Substitutions in a minibinder against a bacterial glutamine amidotransferase domain-containing protein

The target was a bacterial glutamine amidotransferase domain-containing protein.

Target sequence: MVNKKPSLLLIEAHHEPSPADLKFYLDWLSPQFEISNVYIKNLATTNVNQDCIVVTGSKWQFDKNPVPETLTDLYLETNKPVLAICWGHQALASAYGARITKKSFIERSETIRVEESDKILDELGLFFTVWESHYEHVVPDGKLKRNFHIRAYSDSCKVEVIKHKNKPLWGVQFHPERSKIVGRQMAANLARIALRPPTL

Starting binder sequence: MSFKEEMKEVLEAMLPALRKISNFLNKDMIEIEEKKKKNPGDPEKMKEIEKEEEENEKMQELLMAMQKEYNELKKLVEQ

This is the structural model for those sequences.
């Protein structure tokens, strides 16, 4: 059987597209996926039939812009693999009761340190370089740890990669779409997960 | 001490070196990013900086490959 590209729903976490930002996600994901994209404001009227989901980052600030209820409901109800990025990762953690806090702005390359292996991190090693751009951090307290494993961290951020304990939901604080070889490997990892979703 | 026990000790001792290589490559990339900010519109400087960036990215790929082989060896030793 020829390897078929899995389908992916790309949820753009802005009201309107940024063509330059969208291009980064499309370039990153199109080698592995058949992509359909939707603006988050239209999510309520969108059927989610794709094999997996990616939620983008956003310039929204957590204390000024509530997470749209449709996204929270998706995170709580979906059985599809999800990779949530930056703001999307914070929204995922928050949907399950985690706290988000502000710290100093980070915009630079960073070394990720893997605490525990995970399918989304396959082939990356224990130490790898990613692109960071964020103010907010998920708080690594009991509210987070009730539902998520913390799979990786960095010197600047204690919660770089989360995995829901019982659902195929991953969040990353960094930007895989801007992280070159690391990003390409993570897209391949997600494609493998989407083609062979874990059984309970 | 058995062969596998000795190998486990060597593999554990390699972790700080792997981390240090990753940190050096990250520091180098940060310096490359700073050079780009300081030299806008200079084609000769940008060509040099882009070559440095390509070399860093190649070393990042090699470090990932090294860690893949490290993990495979570790699995065999821990069986």

All structures and outcomes here were predicted computationally, and none was tested experimentally.

The first variant was S22G+E33N, in binder helix 1. Ser22 had grazed the target around Thr111 and Phe127, while Glu33 had hydrogen-bonded to target Ser109 and rested against Trp131. Following these substitutions, predicted binding was weaker. Asn33 lost the bond and scarcely reached Trp131, probably being too short, although glycine may also have loosened the helix.

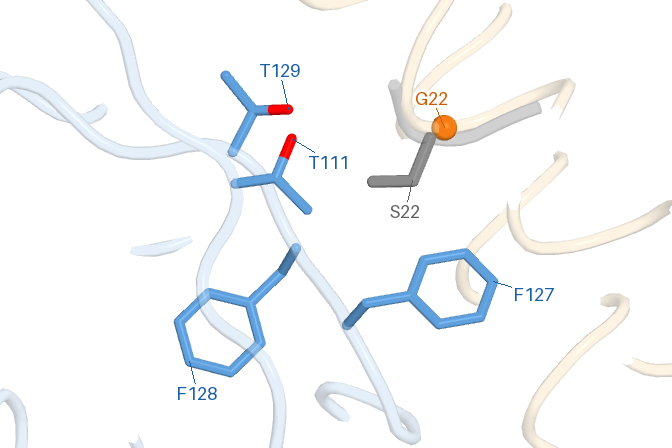
S22G near target Thr111, Phe127, Phe128 and Thr129, with the old side chain gray, the new orange and target residues blue. Throughout, dashed lines are the polar contacts of just the one model drawn; the discussion ignores those that don't recur across predictions.

N26P+L63A replaced Asn26, which had bonded to the backbone of target Glu110, and Leu63 in helix 2, which had brushed target Phe127. With these changes, the binder was expected to bind far less avidly. Both contacts disappeared. Proline cannot donate a hydrogen bond and distorts helices, making it a plausible cause.

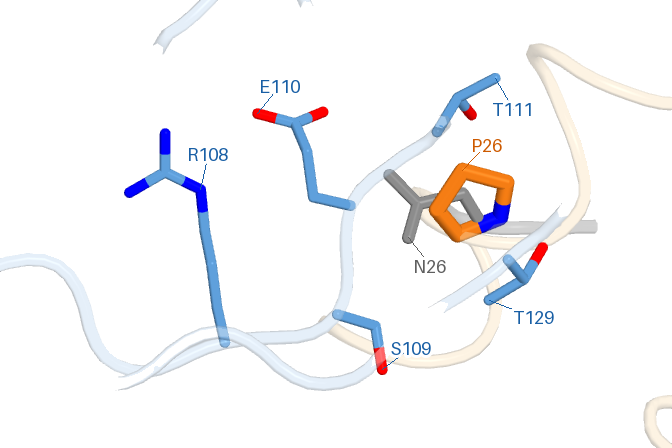
N26P beside target Ser109, Glu110 and Thr111.

In L18K+R19S+N71A, the original Leu18 and Arg19 of helix 1 had leaned on target Phe127, and Asn71 of helix 2 had grazed target Gly125. The computed effect was a large reduction in binding. The binder could not be placed reliably, so lost packing around Phe127 remained only a possible explanation.

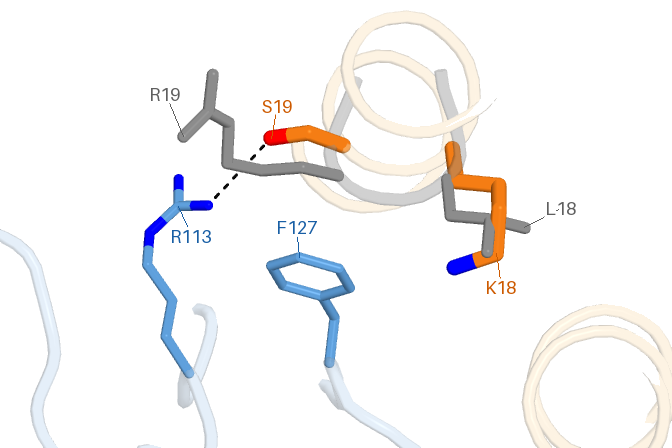
L18K and R19S near target Arg113 and Phe127.

M29Q+E57D+L63F altered Met29 in helix 1, which had lain against target Ser109, Glu57 in helix 2, salt-bridged to target Lys180, and Leu63, near target Phe127. This variant was predicted to associate more readily and became the working design. Gln29 added a hydrogen bond to Lys180, Asp57 kept the bridge, and Phe63 still only brushed Phe127. The added bond may have helped, but no substitution was tested alone.

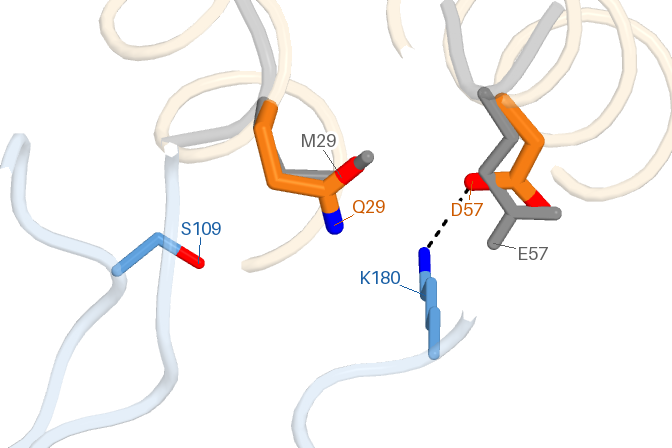
M29Q and E57D near target Ser109 and Lys180.

P40K changed a binder loop residue with no lasting target contact. Following it, predicted binding was about as strong as before, and the substitution was not kept. Lys40 likewise found no partner.

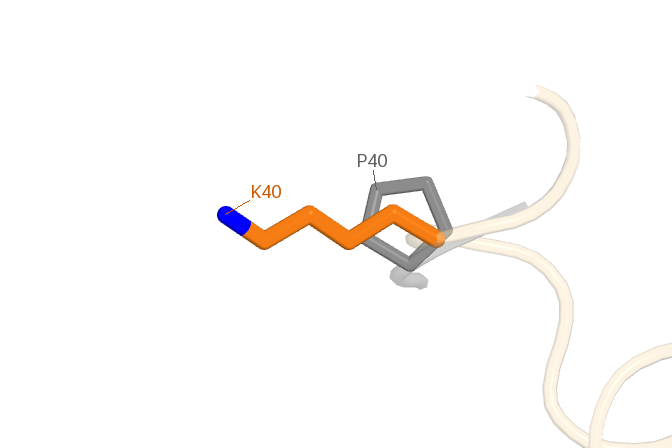
P40K, with no target residue close enough to show.

L62K replaced a helix 2 leucine lying outside the interface. With it, the binder was expected to bind much as before, and Leu62 stayed. The lysine also made no steady contact, which probably explained the indifference.

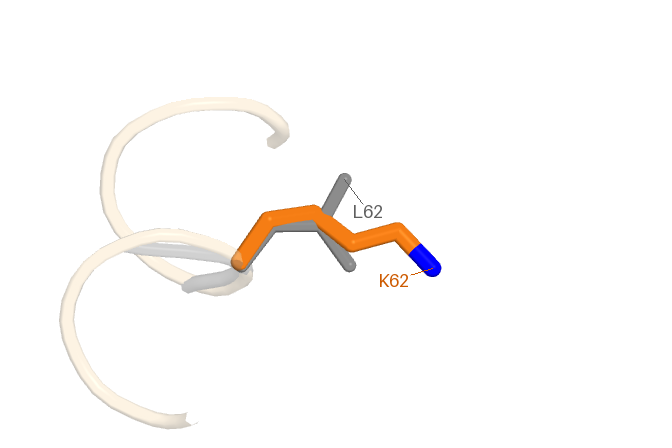
L62K, with no target residue nearby.

N71L changed the binder asparagine that had skimmed target Gly125 and Leu126. Its computed effect was to improve binding, and it joined the working design. Leu71 settled against both residues, suggesting that this loop suited a nonpolar side chain better than an amide without a hydrogen-bonding partner.

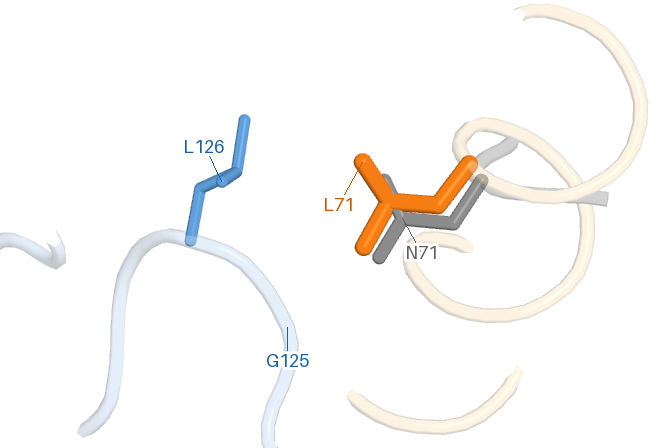
N71L beside target Gly125 and Leu126.

E5D+R19Q changed two helix 1 residues. Glu5 had no lasting target contact, whereas Arg19 had lain against target Arg113 and Phe127 and formed a salt bridge with target Asp155. The variant was predicted to associate about as readily as the working design and was set aside. Gln19 retained only the Phe127 contact. Relief of repulsion from Arg113 may have offset the lost bridge.

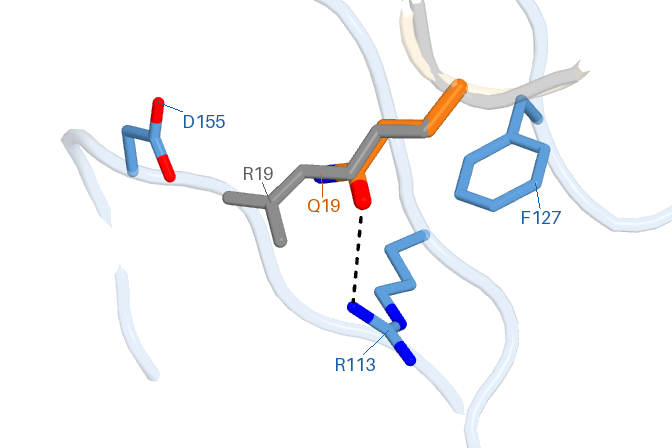
R19Q near target Arg113, Phe127 and Asp155.

R19F+N23T+Q67N replaced the same arginine, nearby Asn23, which had grazed target Thr111, and Gln67 in helix 2, which had bonded to the backbone of target Leu126 and Phe127. Following these changes, modelled binding was weaker. Phe19 lay against target Thr111, Arg113 and Phe127, and Thr23 remained marginal, but Asn67 lost the bond to Phe127. Its shorter reach may have outweighed any new packing.

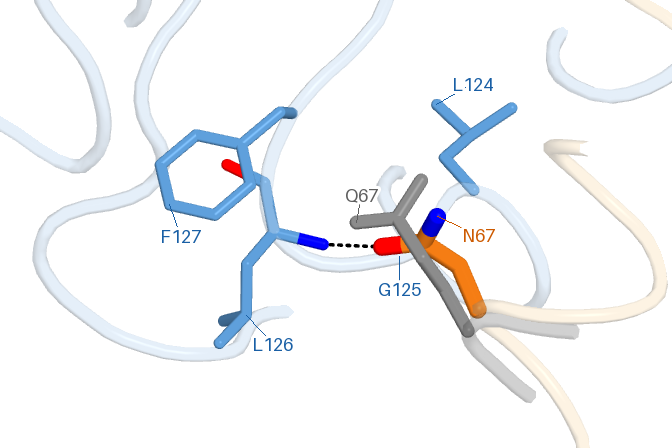
Q67N beside target Gly125, Leu126 and Phe127.

V10E altered a helix 1 valine that had no steady target partner. With it, the binder was expected to bind about as avidly, and Val10 stayed. Glu10 also remained clear of the interface.

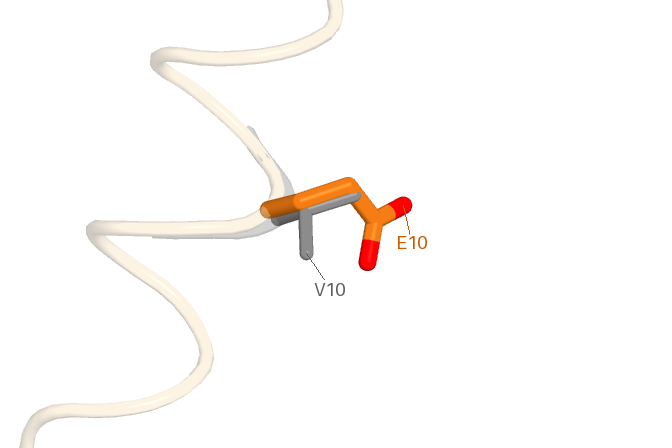
V10E, with no target residue in range.

R19Q alone again removed the binder arginine touching target Arg113, Phe127 and Asp155. It did essentially nothing to computed binding and was not adopted. Gln19 contacted only Phe127, suggesting that the positive charge had brought little net benefit.

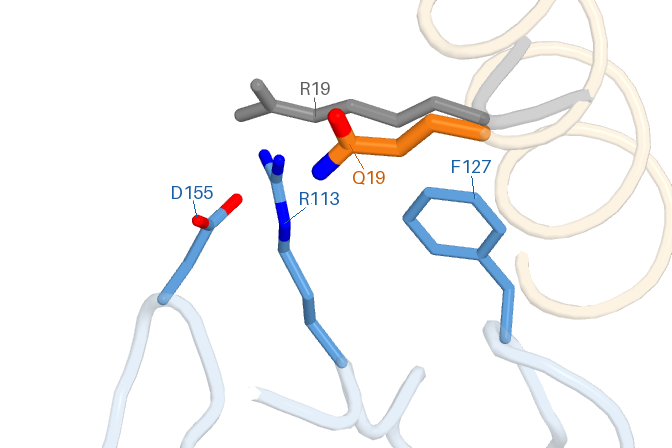
R19Q with target Arg113, Phe127 and Asp155.

L18I+E33Q+D57N changed the binder residues contacting target Phe127, Ser109 with Trp131, and Lys180, respectively. The variant was predicted to associate less readily. Ile18 kept its packing, but Gln33 lost the bonds to Ser109 and Asn57 lost the salt bridge. Binder Gln29 and Glu53 also lost their bonds to Lys180, so neutralizing the two acids probably disrupted a connected polar network.

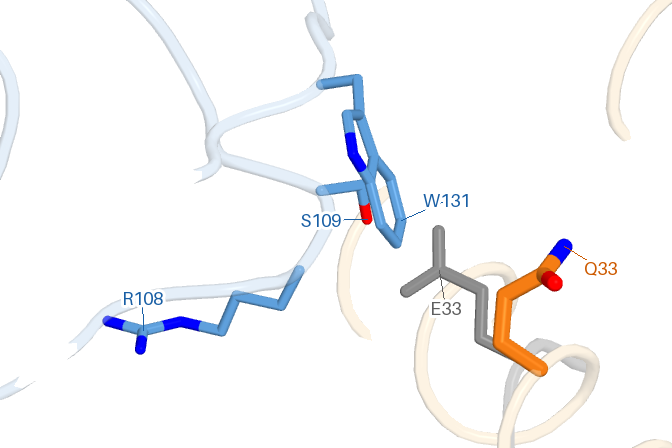
E33Q near target Arg108, Ser109 and Trp131.

Q29D replaced the binder glutamine that had touched target Ser109 and hydrogen-bonded to Lys180. Following it, predicted binding was far weaker. Asp29 gained a bond to Ser109 and a salt bridge to Lys180, but binder Asn26 and Glu33 lost their bonds to the target backbone. Another acid around Lys180 may have pulled the interface out of alignment.

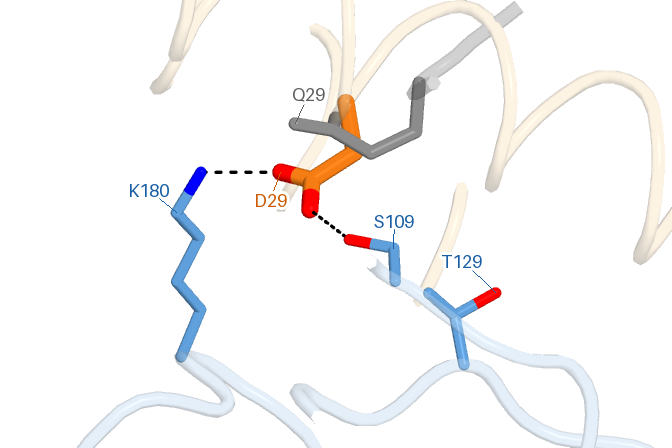
Q29D near target Ser109, Thr129 and Lys180.

R19L+S22G removed the binder arginine beside target Arg113 and Asp155, along with Ser22, which by now rested on target Phe127. With this pair, the binder was expected to bind more avidly, and both were carried forward. Leu19 lay against Arg113 and Phe127, Gly22 grazed target Thr111 and Thr129, and binder Phe63 closed onto Phe127. Packing without charge repulsion, perhaps helped by the room glycine left, was a likely reason, although the two effects were not separated.

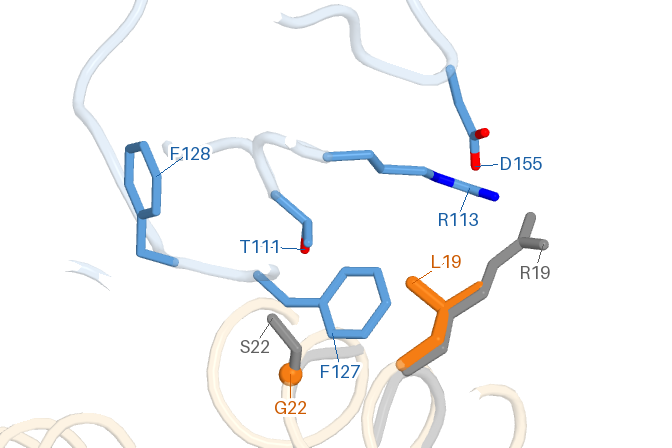
R19L and S22G near target Thr111, Arg113, Phe127 and Asp155.

Q60K+L71F, in helix 2, replaced Gln60, hydrogen-bonded to target Thr129, and Leu71, seated against target Gly125 and Leu126. The computed effect was to reduce binding. Both new residues kept those neighbours, but Lys60 lacked the hydrogen bond, and binder Gln29 and Glu33 lost theirs. Either a positive charge near target Lys180 or the bulkier ring could have shifted the binder.

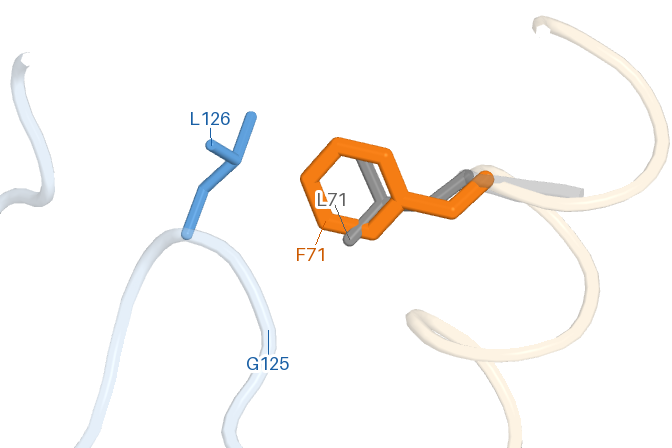
L71F beside target Gly125 and Leu126.

L18V+E53W+K68N changed Leu18, against target Phe127, and two helix 2 residues, Glu53 and Lys68, salt-bridged to target Lys180 and Glu123, respectively. The variant was predicted to associate less readily. Val18 and Trp53 still touched their partners, and Asn68 bonded to the Glu123 backbone. However, both bridges vanished, as did that of binder Asp57, and new hydrogen bonds apparently could not compensate.

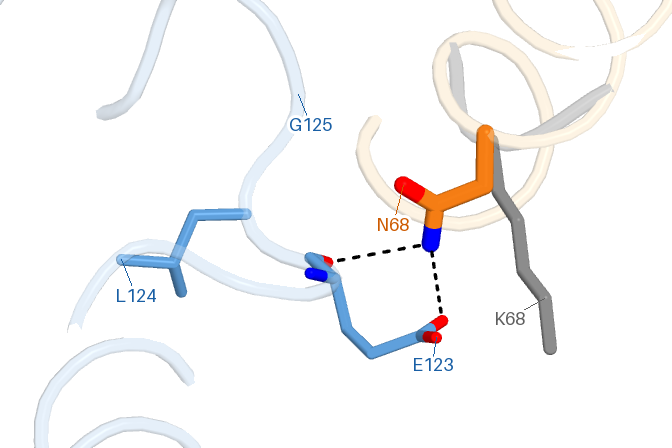
K68N near target Glu123, Leu124 and Gly125.

L15V shortened a helix 1 residue that had brushed target Leu126 and Phe127. Following it, modelled binding was about as strong as before, and Leu15 stayed. Val15 rested on Phe127, and binder Met64 reached target Gln185, but these added contacts brought no evident benefit.

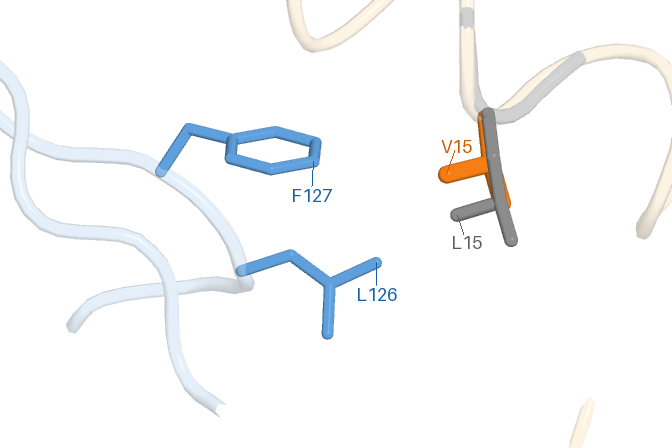
L15V near target Leu126 and Phe127.

N26P alone replaced the binder asparagine bonded to the backbone of target Glu110. With it, the binder was expected to bind less avidly. Pro26 touched more of the target but lost that bond, and binder Glu33 let go of target Ser109 and Trp131. Broader contact seemed a poor exchange for hydrogen bonds and a regular helix.

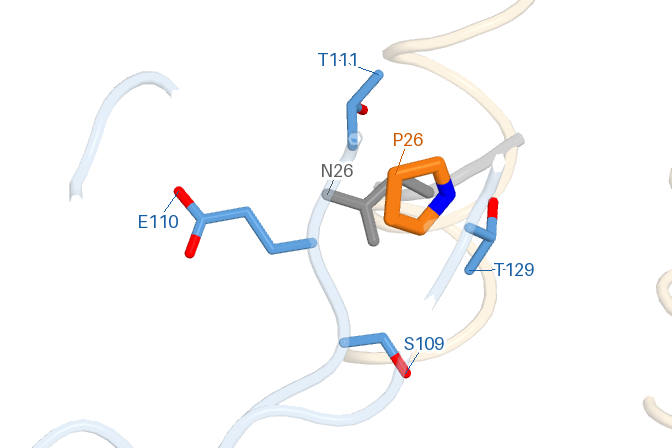
N26P beside target Ser109, Glu110, Thr111 and Thr129.

The best design combined R19L+S22G+M29Q+E57D+L63F+N71L. It had a confidently modelled interface and was predicted to bind far better than the starting binder.

Final binder sequence: MSFKEEMKEVLEAMLPALLKIGNFLNKDQIEIEEKKKKNPGDPEKMKEIEKEEEENDKMQELFMAMQKEYLELKKLVEQ

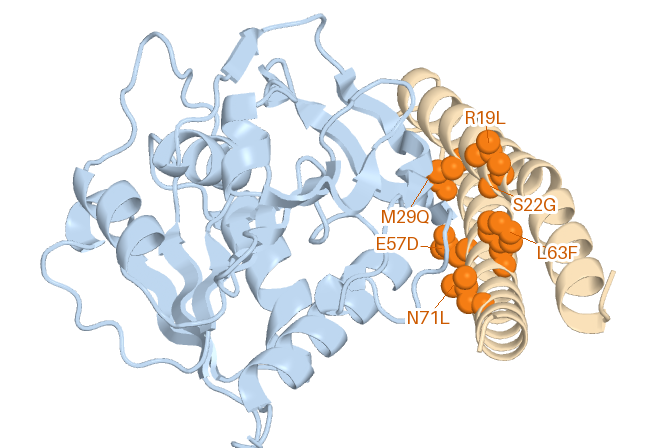
The final complex, with the target pale blue, the binder pale orange and substituted side chains as orange spheres.

The predictions favored nonpolar binder residues around target Phe127 (Leu18, Leu19 and Phe63), against target Leu124 and Ile181 (Met64), and beside target Gly125 and Leu126 (Leu71). They also favored polar side chains able to hydrogen-bond to the target backbone, namely binder Asn26, Glu33 and Gln67, with Asn23 and Gln60 bonding to target Thr111 and Thr129. Target Lys180 was best served by two binder acids, Glu53 and Asp57, and a neutral Gln29, while target Glu123 paired with binder Lys68.

The clearest things to avoid in the binder were proline at position 26 and aspartate at 29. Combined substitutions also argued, less directly, against putting a charge at 18, shortening Gln67, or removing the acids at 33, 53 and 57.